The target was a lipocalin-like domain-containing protein from Mesorhizobium: MPPGEDVPAKYVAFSGIWGGQLDGMYDGKLAVLTITRGGNVTATYAWGDVADNKPGVADGEGKIFGNTLKLRRLPNGADVSAVIQADGTLAVTYGLADRTYTGTFTKQ

The starting antibody Fv, numbered sequentially along each chain, was: VH: EVQLVQSGAEVKKPGASVKVSCKASGYIFLYYIMHWVRQAPGQGLEWIGGITAILDVTIYRRKFQGRVTMTADTSTSTVYMELSSLRSEDTAVYYCARSDLYALAYWGQGTLVTVSS VL: DVQVTQSPSSLSASVGDRVTITCRSSQSLSSEDDEPLLSWYLHKPGKAPQLLIYEASKRASGVPDRFSGSGSGTDFTLTISSLQPEDFATYYCMQLDGSVYTFGQGTKVEIK

The predicted pose of the binder on its target:
């Protein structure tokens, strides 16, 4: 999934398909599909059960701010952000209904 | 230009299966969720489910769980929807549609499936 | 499951009329910081549906400005400010909740 021409190298690090578990138990998958030079992102996120929230998937939008990618709120109400780590993983935060879940996603 | 081109009309007997195809062009096929929606005669639109090949995820409306299977062939940019154990109430026009901005922005031309004895 | 109800089921109108169609959800579609995930579609027999409005009030690309959407909570409205000959069709609202898309039953707008 190539990013656009003239995209800063620091943004390119977000490109790809990512998977992991929130709080060690709740599956998540993130595809970062396009990235512009301004840090605008198209993405697809799939969520498993998180507490009583049903599994789902949505395509959507996001924005990179520094080393953090923030997605537009998902249609289940969740707020997802990802911080790129020096080891090439994403530190993902998933906020739903005043609860926060965290996990490390690795490139697939 | 985004285009979704569906396979032709089908006539089936009750109890059979039908497989409808939707070939996409004008965008990167892997990047978007493809949905299926149907309309029976005299009825409104009804969402069936959706598939994204890039994450290997399908989601079906509960009503169709167990009778519908959606698959994707990325080499041909084609999504398939197979509906089994057909009944007369499954007679409908079936549409594929690509989502954008959480709405169904681009639609195929529709495929009429008729289930009759 | 969310249920979505439109009214009226049909209406008759003339070219130039102002037309209003309502859509009611069984659950609130808005939260304090969210855009409502409600969209409007136009559908003519033998044609594919066409997206008109997304996020309750935003016009899709290429949609004339005589189409407008409004509403919040459980009640939403599509307005056609001056009906044109090409606008005689059936209109559907649709809600996205989680990953499930739910259409209203439709409103047929007929020529008087």
């Amino acid at each position: 999934m190539p990013p656009g021409e003239d995209v800063p190298a620091k943004y390119v690090a977000f490109s790809g398909i990512w998977g992991g578990q929130l709080d060690g138990m709740y599956d998540g998958k993130l595809a970062v599909l396009t990235i512009t030079r301004g840090g605008n992102v198209t993405a697809t996120y799939a969520w498993g059960d998180v507490a009583d929230n049903k599994p789902g998937v949505a395509d959507g939008e996001g924005k990179i701010f520094g080393n953090t990618l923030k997605l537009r709120r998902l249609p289940n109400g969740a707020d997802v952000s990802a911080v790129i780590q020096a080891d090439g993983t994403l530190a993902v935060t998933y906020g739903l209904a005043d609860r926060t879940y965290t996990g490390t996603f690795t490139k697939q | 230009e985004v285009q979704l081109v569906q396979s032709g009309a089908e006539v089936k007997k009750p109890g059979a299966s039908v497989k409808v195809s939707c070939k996409a062009s004008g965008y990167i096929f892997l990047y978007y969720i493809m949905h299926w929606v149907r309309q029976a005669p005299g009825q409104g639109l009804e969402w069936i489910g959706g598939i994204t090949a890039i994450l290997d995820v399908t989601i079906y409306r509960r009503k169709f769980q167990g009778r519908v299977t959606m698959t994707a062939d990325t080499s041909t940019s084609t999504v398939y929807m197979e509906l089994s154990s057909l009944r007369s109430e499954d007679t409908a026009v079936y549409y594929c549609a690509r989502s954008d901005l959480y709405a169904l922005a681009y639609w195929g031309q529709g495929t009429l499936v008729t289930v009759s004895s | 499951d969310v249920q979505v109800t439109q009214s009226p089921s049909s209406l008759s109108a003339s070219v130039g009329d102002r037309v209003t169609i309502t859509c009611r959800s069984s659950q609130s579609l808005s939260s304090e910081d969210d855009e409502p995930l409600l969209s409007w579609y136009l559908h003519k027999p033998g044609k594919a549906p066409q997206l008109l409005i997304y996020e309750a009030s935003k016009r899709a690309s290429g949609v004339p400005d005589r189409f407008s959407g409004s509403g919040s909570g459980t009640d939403f409205t599509l307005t056609i400010s001056s009906l044109q000959p090409e606008d005689f069709a059936t209109y559907y609202c649709m809600q996205l909740d989680g990953s499930v898309y739910t259409f209203g039953q439709g409103t047929k707008v007929e020529i008087k």

Nothing was measured in a laboratory; every structure and outcome here was a computed prediction.

The first variant, light-chain D34G, removed an aspartate that lay against target R73 and formed a salt bridge with it. Next to the parent, meaning the best design so far, it was predicted to bind about equally well. Glycine made no lasting contact, which suggested that the salt bridge contributed little. The change was not kept.

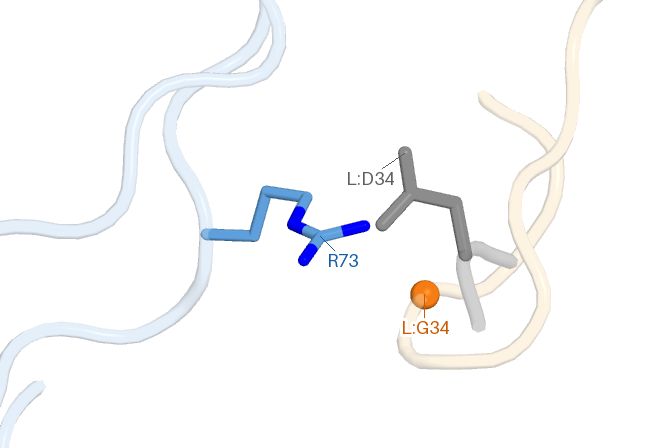
Light-chain D34G beside target R73, with the old side chain gray, the new one orange and the target residue blue. The close-ups each come from a single predicted structure, whose polar contacts are dashed; a bond that most other predictions lack is treated as absent in the text.

Heavy-chain S99R+Y102Q replaced a serine hydrogen-bonded to target D59 and a tyrosine that rested on target R72 and P75 while bonding to the R73 backbone. Its predicted effect was to reduce binding greatly, and the parent stayed. The binder could not be placed reliably on the target, so there were no contacts to explain the loss or divide it between the changes.

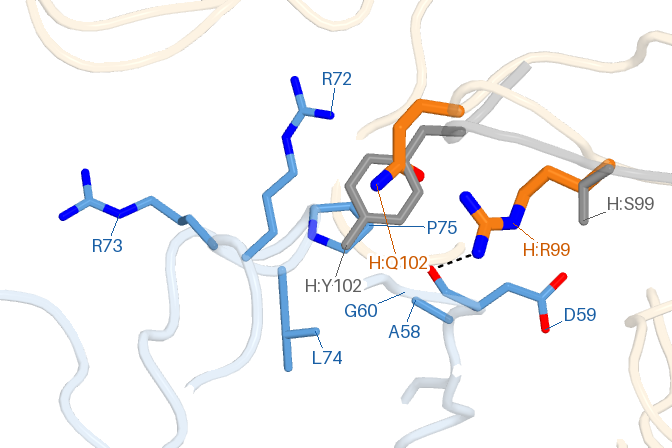
Heavy-chain S99R+Y102Q with target A58 to G60 and R72 to P75.

Heavy-chain A103D altered an alanine that had no persistent contact with the target. Bearing this change, the binder was predicted to bind more strongly, and it became the parent. The aspartate made no contact either, but heavy-chain L101 now met target D59 and hydrogen-bonded to it through its own backbone. The benefit was probably indirect, a resettling of the loop that outweighed a lost bond from light-chain S99 to the target V57 backbone and the approach of heavy-chain R62 to the similarly charged target K54.

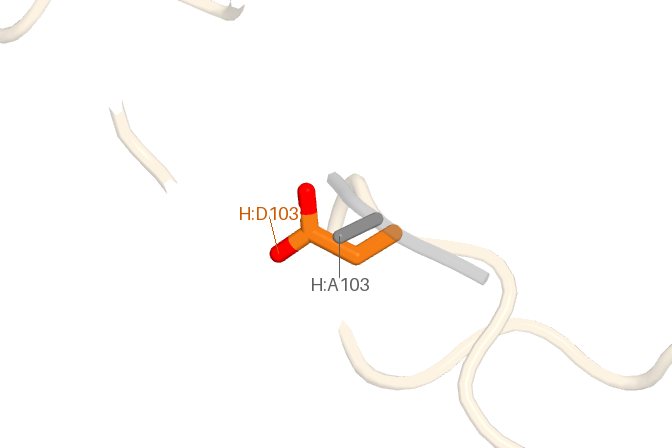
The site of heavy-chain A103D.

Heavy-chain D100N neutralized a residue that only grazed target D59. When it was tried, modelled binding held about steady, and the parent was retained. Asparagine grazed D59 in the same way, so any repulsion between the aspartates had probably been minor.

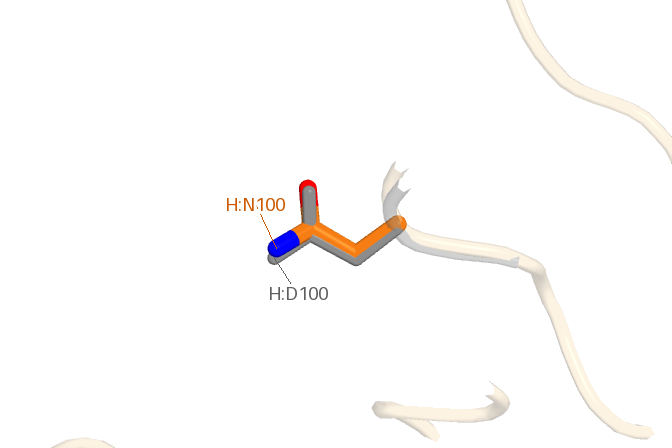
The site of heavy-chain D100N.

Heavy-chain S99Y+Y102H again replaced the serine bonded to target D59 and the tyrosine engaging target R72, R73 and P75. Compared with the parent, this variant was predicted to bind far worse and was discarded. The new tyrosine leaned on D59 without the hydrogen bond, histidine made no stable contact, and heavy-chain L101 lost its hold on D59. New bonds to the target backbone from heavy-chain Y31 and light-chain S99 evidently did not compensate, though neither change could be blamed alone.

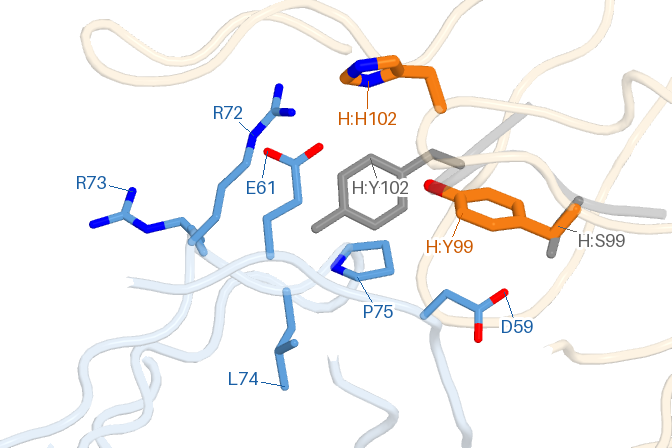
Heavy-chain S99Y+Y102H with target D59, E61 and R72 to P75.

Heavy-chain T52S + light-chain E35P changed a threonine that brushed target T44 and V57 and a glutamate that brushed target R72. The computed effect was to improve binding, and both changes passed into the parent. Serine and proline kept the same faint contacts, which left the gain unexplained. A smaller side chain may have fitted more easily, or proline may have stiffened its loop.

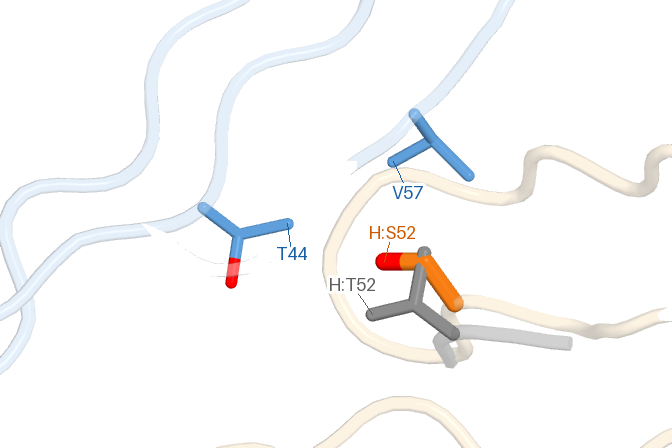
Heavy-chain T52S with target T44 and V57.

Heavy-chain S52V + light-chain D34E replaced that serine, near target T44 and V57, and an aspartate that now simply rested against target R73. With these changes the binder was expected to bind less strongly, and neither was kept. Glutamate kept the R73 contact and formed a salt bridge with target R72. Valine pressed on T44, while heavy-chain Y31 lost target T34 and heavy-chain L55 lost target A46. Although other contacts formed, bulk at position 52 may have displaced its neighbors.

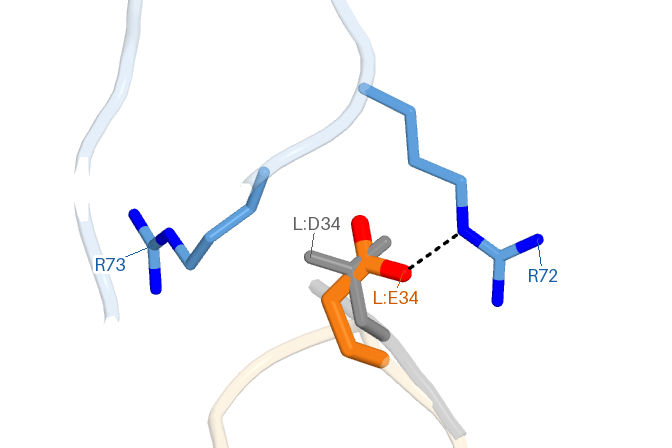
Light-chain D34E with target R72 and R73.

Heavy-chain Y102F + light-chain D33E took the hydroxyl from the tyrosine bonded to the target R73 backbone and lengthened an aspartate at the edge of R73. Predicted binding stayed roughly level, and the parent stood. Phenylalanine lost the hydrogen bond but still lay on target R72 and P75, while glutamate made no regular contact. The ring therefore seemed to matter more than its hydroxyl.

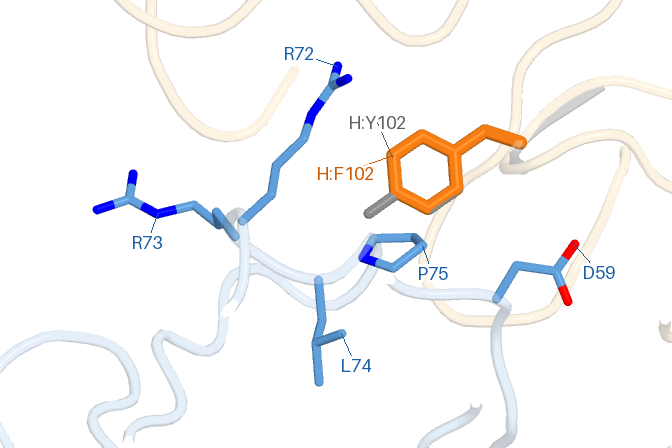
Heavy-chain Y102F with target D59 and R72 to P75.

Heavy-chain D56E + light-chain P35R altered residues in marginal contact with target K29 and R72, respectively. Beside the parent, the variant was predicted to bind about as well, and it was not adopted. Glutamate remained marginal. Arginine formed a salt bridge with target E61 but also lay against the positive R72, which lost its salt bridge to light-chain E55. The electrostatic gains and losses plausibly cancelled.

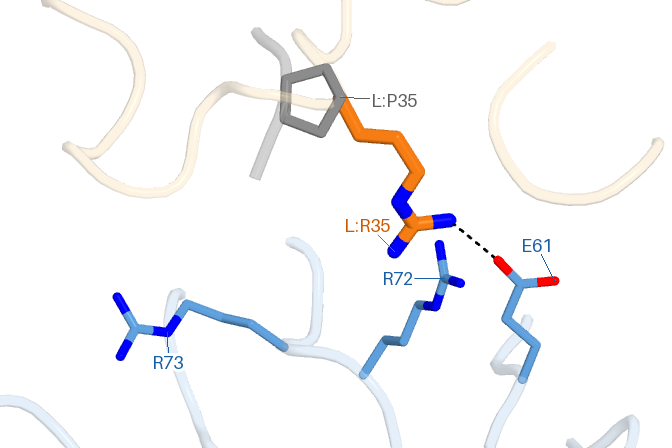
Light-chain P35R with target E61, R72 and R73.

Heavy-chain S99Q changed only the serine that hydrogen-bonded to target D59. Its modelled effect was to reduce binding, so serine stayed. Glutamine touched D59 without making the bond. Polarity alone was apparently insufficient: the site seemed to call for a donor short enough to line up with the aspartate, consistent with the earlier losses in variants carrying arginine or tyrosine here.

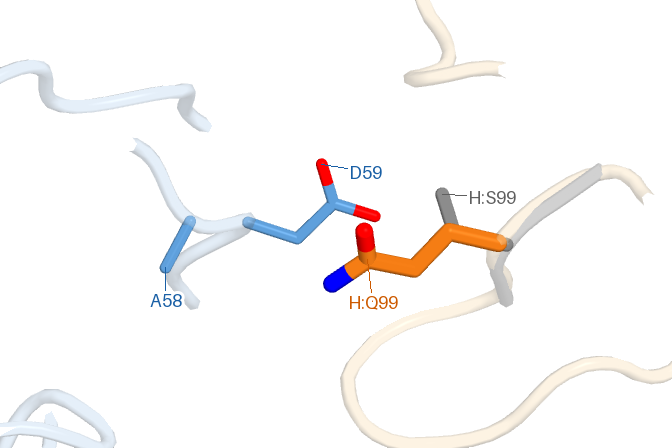
Heavy-chain S99Q with target A58 and D59.

Heavy-chain S52L enlarged the serine that skimmed target T44 and V57. Carrying leucine, the binder was predicted to bind less strongly and was set aside. Leucine settled against T44 and heavy-chain Y102 gained contact with target D59, but heavy-chain Y31 lost target T34 and heavy-chain L55 lost target Y45 and A46. This echoed the valine variant without a second change, strengthening the inference that a larger, nonpolar side chain here disturbed neighboring contacts.

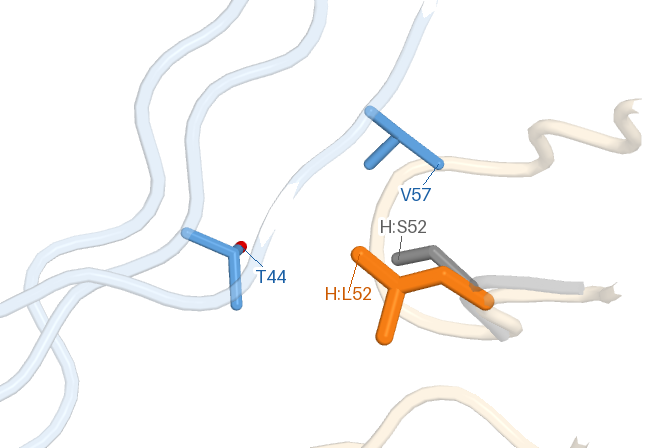
Heavy-chain S52L with target T44 and V57.

Heavy-chain Y31L replaced a tyrosine that spanned target M1, L33 and T34. When it was tried, computed binding dropped, and tyrosine was retained. Leucine reached M1 and L33 but not T34, and heavy-chain I54 also came to touch L33. The broad ring probably covered this patch better than a shorter, branched side chain could.

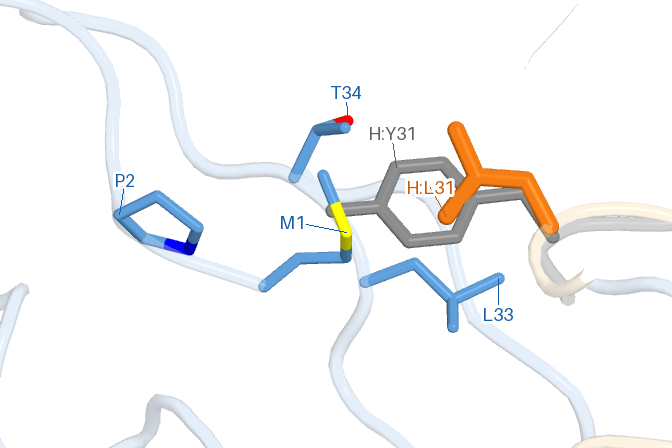
Heavy-chain Y31L with target M1, P2, L33 and T34.

Heavy-chain Y31I + light-chain G98L changed the same tyrosine and a glycine joined to target P75 by a hydrogen bond between backbones. Against the parent, the variant was predicted to bind far worse and was rejected. Isoleucine kept only target L33. Leucine preserved the P75 bond and reached target N76, while heavy-chain L101 lost its backbone bond to target D59. Poorer coverage at position 31 probably contributed, but the cost of replacing glycine was not isolated.

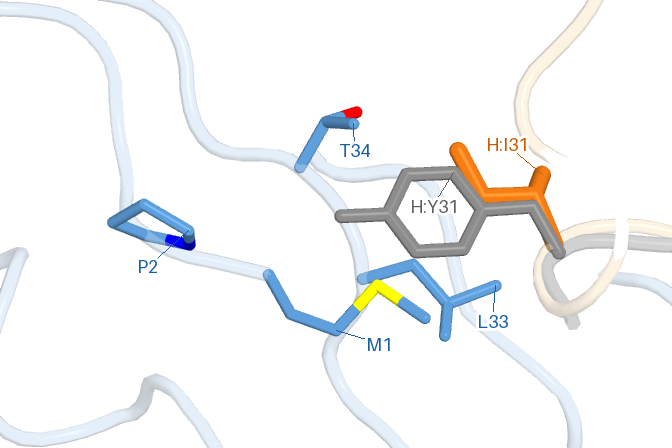
Heavy-chain Y31I with target M1, P2, L33 and T34.

Heavy-chain I54V shortened a side chain nestled against target I17 and A31. It did essentially nothing to predicted binding, and the parent remained. Valine touched the same residues, so this nonpolar patch seemed to accept either branched side chain.

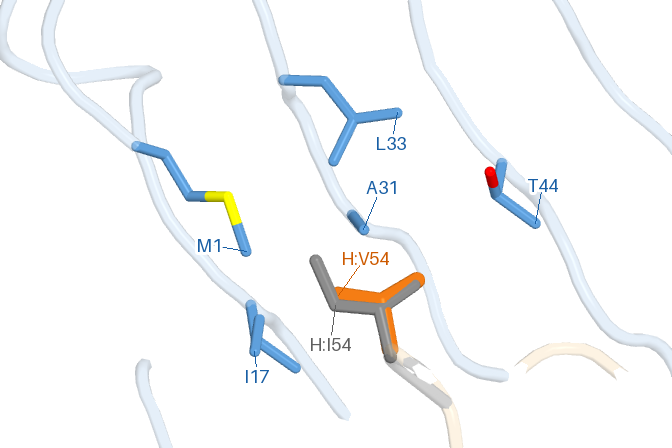
Heavy-chain I54V with target M1, I17, A31, L33 and T44.

Heavy-chain S99K + light-chain P35Q replaced the serine bonded to target D59 and the proline at the fringe of target R72. Bearing both, the binder was expected to bind less strongly, and they were dropped. Lysine scarcely reached D59, glutamine made no lasting contact, and heavy-chain L101 came away from target D59 and G60, although the light chain gained polar contacts with target K54 and R73. As with other long residues at position 99, poor fit was the likely cause, even with a complementary charge, though a share for P35Q could not be excluded.

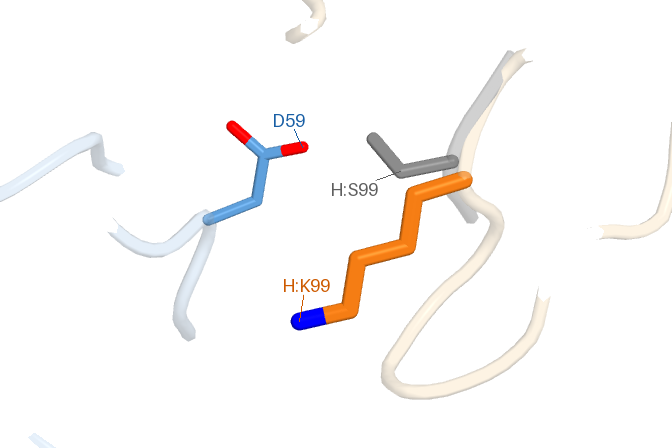
Heavy-chain S99K with target D59.

Light-chain P36I exchanged a proline with no sustained target contact. Modelled binding held about steady, and the change was not kept. Isoleucine likewise stayed clear of the target. Heavy-chain Y102 slipped off target P75 and light-chain K58 approached the positive target R72, apparently at little cost.

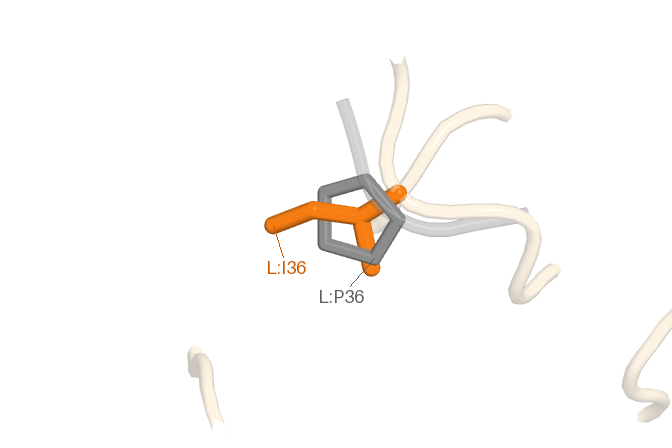
The site of light-chain P36I.

The best design carried heavy-chain T52S+A103D and light-chain E35P. It was predicted to bind far better than the start, through a confidently modelled interface, and its sequence was: VH: EVQLVQSGAEVKKPGASVKVSCKASGYIFLYYIMHWVRQAPGQGLEWIGGISAILDVTIYRRKFQGRVTMTADTSTSTVYMELSSLRSEDTAVYYCARSDLYDLAYWGQGTLVTVSS VL: DVQVTQSPSSLSASVGDRVTITCRSSQSLSSEDDPPLLSWYLHKPGKAPQLLIYEASKRASGVPDRFSGSGSGTDFTLTISSLQPEDFATYYCMQLDGSVYTFGQGTKVEIK

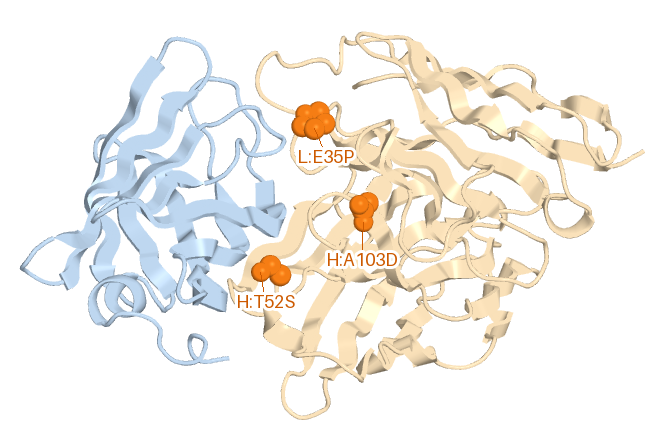
The whole final complex, with the target pale blue, the binder pale orange and the side chains that differ from the start as orange spheres.

The predictions favored a binder that covered the target's strands with nonpolar and aromatic heavy-chain residues. Y31 suited target M1, L33 and T34 better than an aliphatic side chain did, and either isoleucine or valine at position 54 served target I17 and A31. Heavy-chain L55 spanned target K29, A31 and T44 to A46, with heavy-chain I33, V57 and I59 extending the cover over target G56 to A58, although these were never varied. Target D59 was best met by a short hydrogen-bonding serine at heavy-chain 99 and by the backbone of heavy-chain L101, an arrangement apparently helped by aspartate at heavy-chain 103.

On the target loop from R72 to P75, the favored design placed a tyrosine at heavy-chain 102, where phenylalanine also appeared adequate. Light-chain L37, L96 and the G98 backbone held target P75, and light-chain E55 paired with target R72. Salt bridges around this loop could come and go with little predicted effect. What the predictions argued against was a long side chain at heavy-chain 99, nonpolar bulk at heavy-chain 52, and loss of the ring at heavy-chain 31.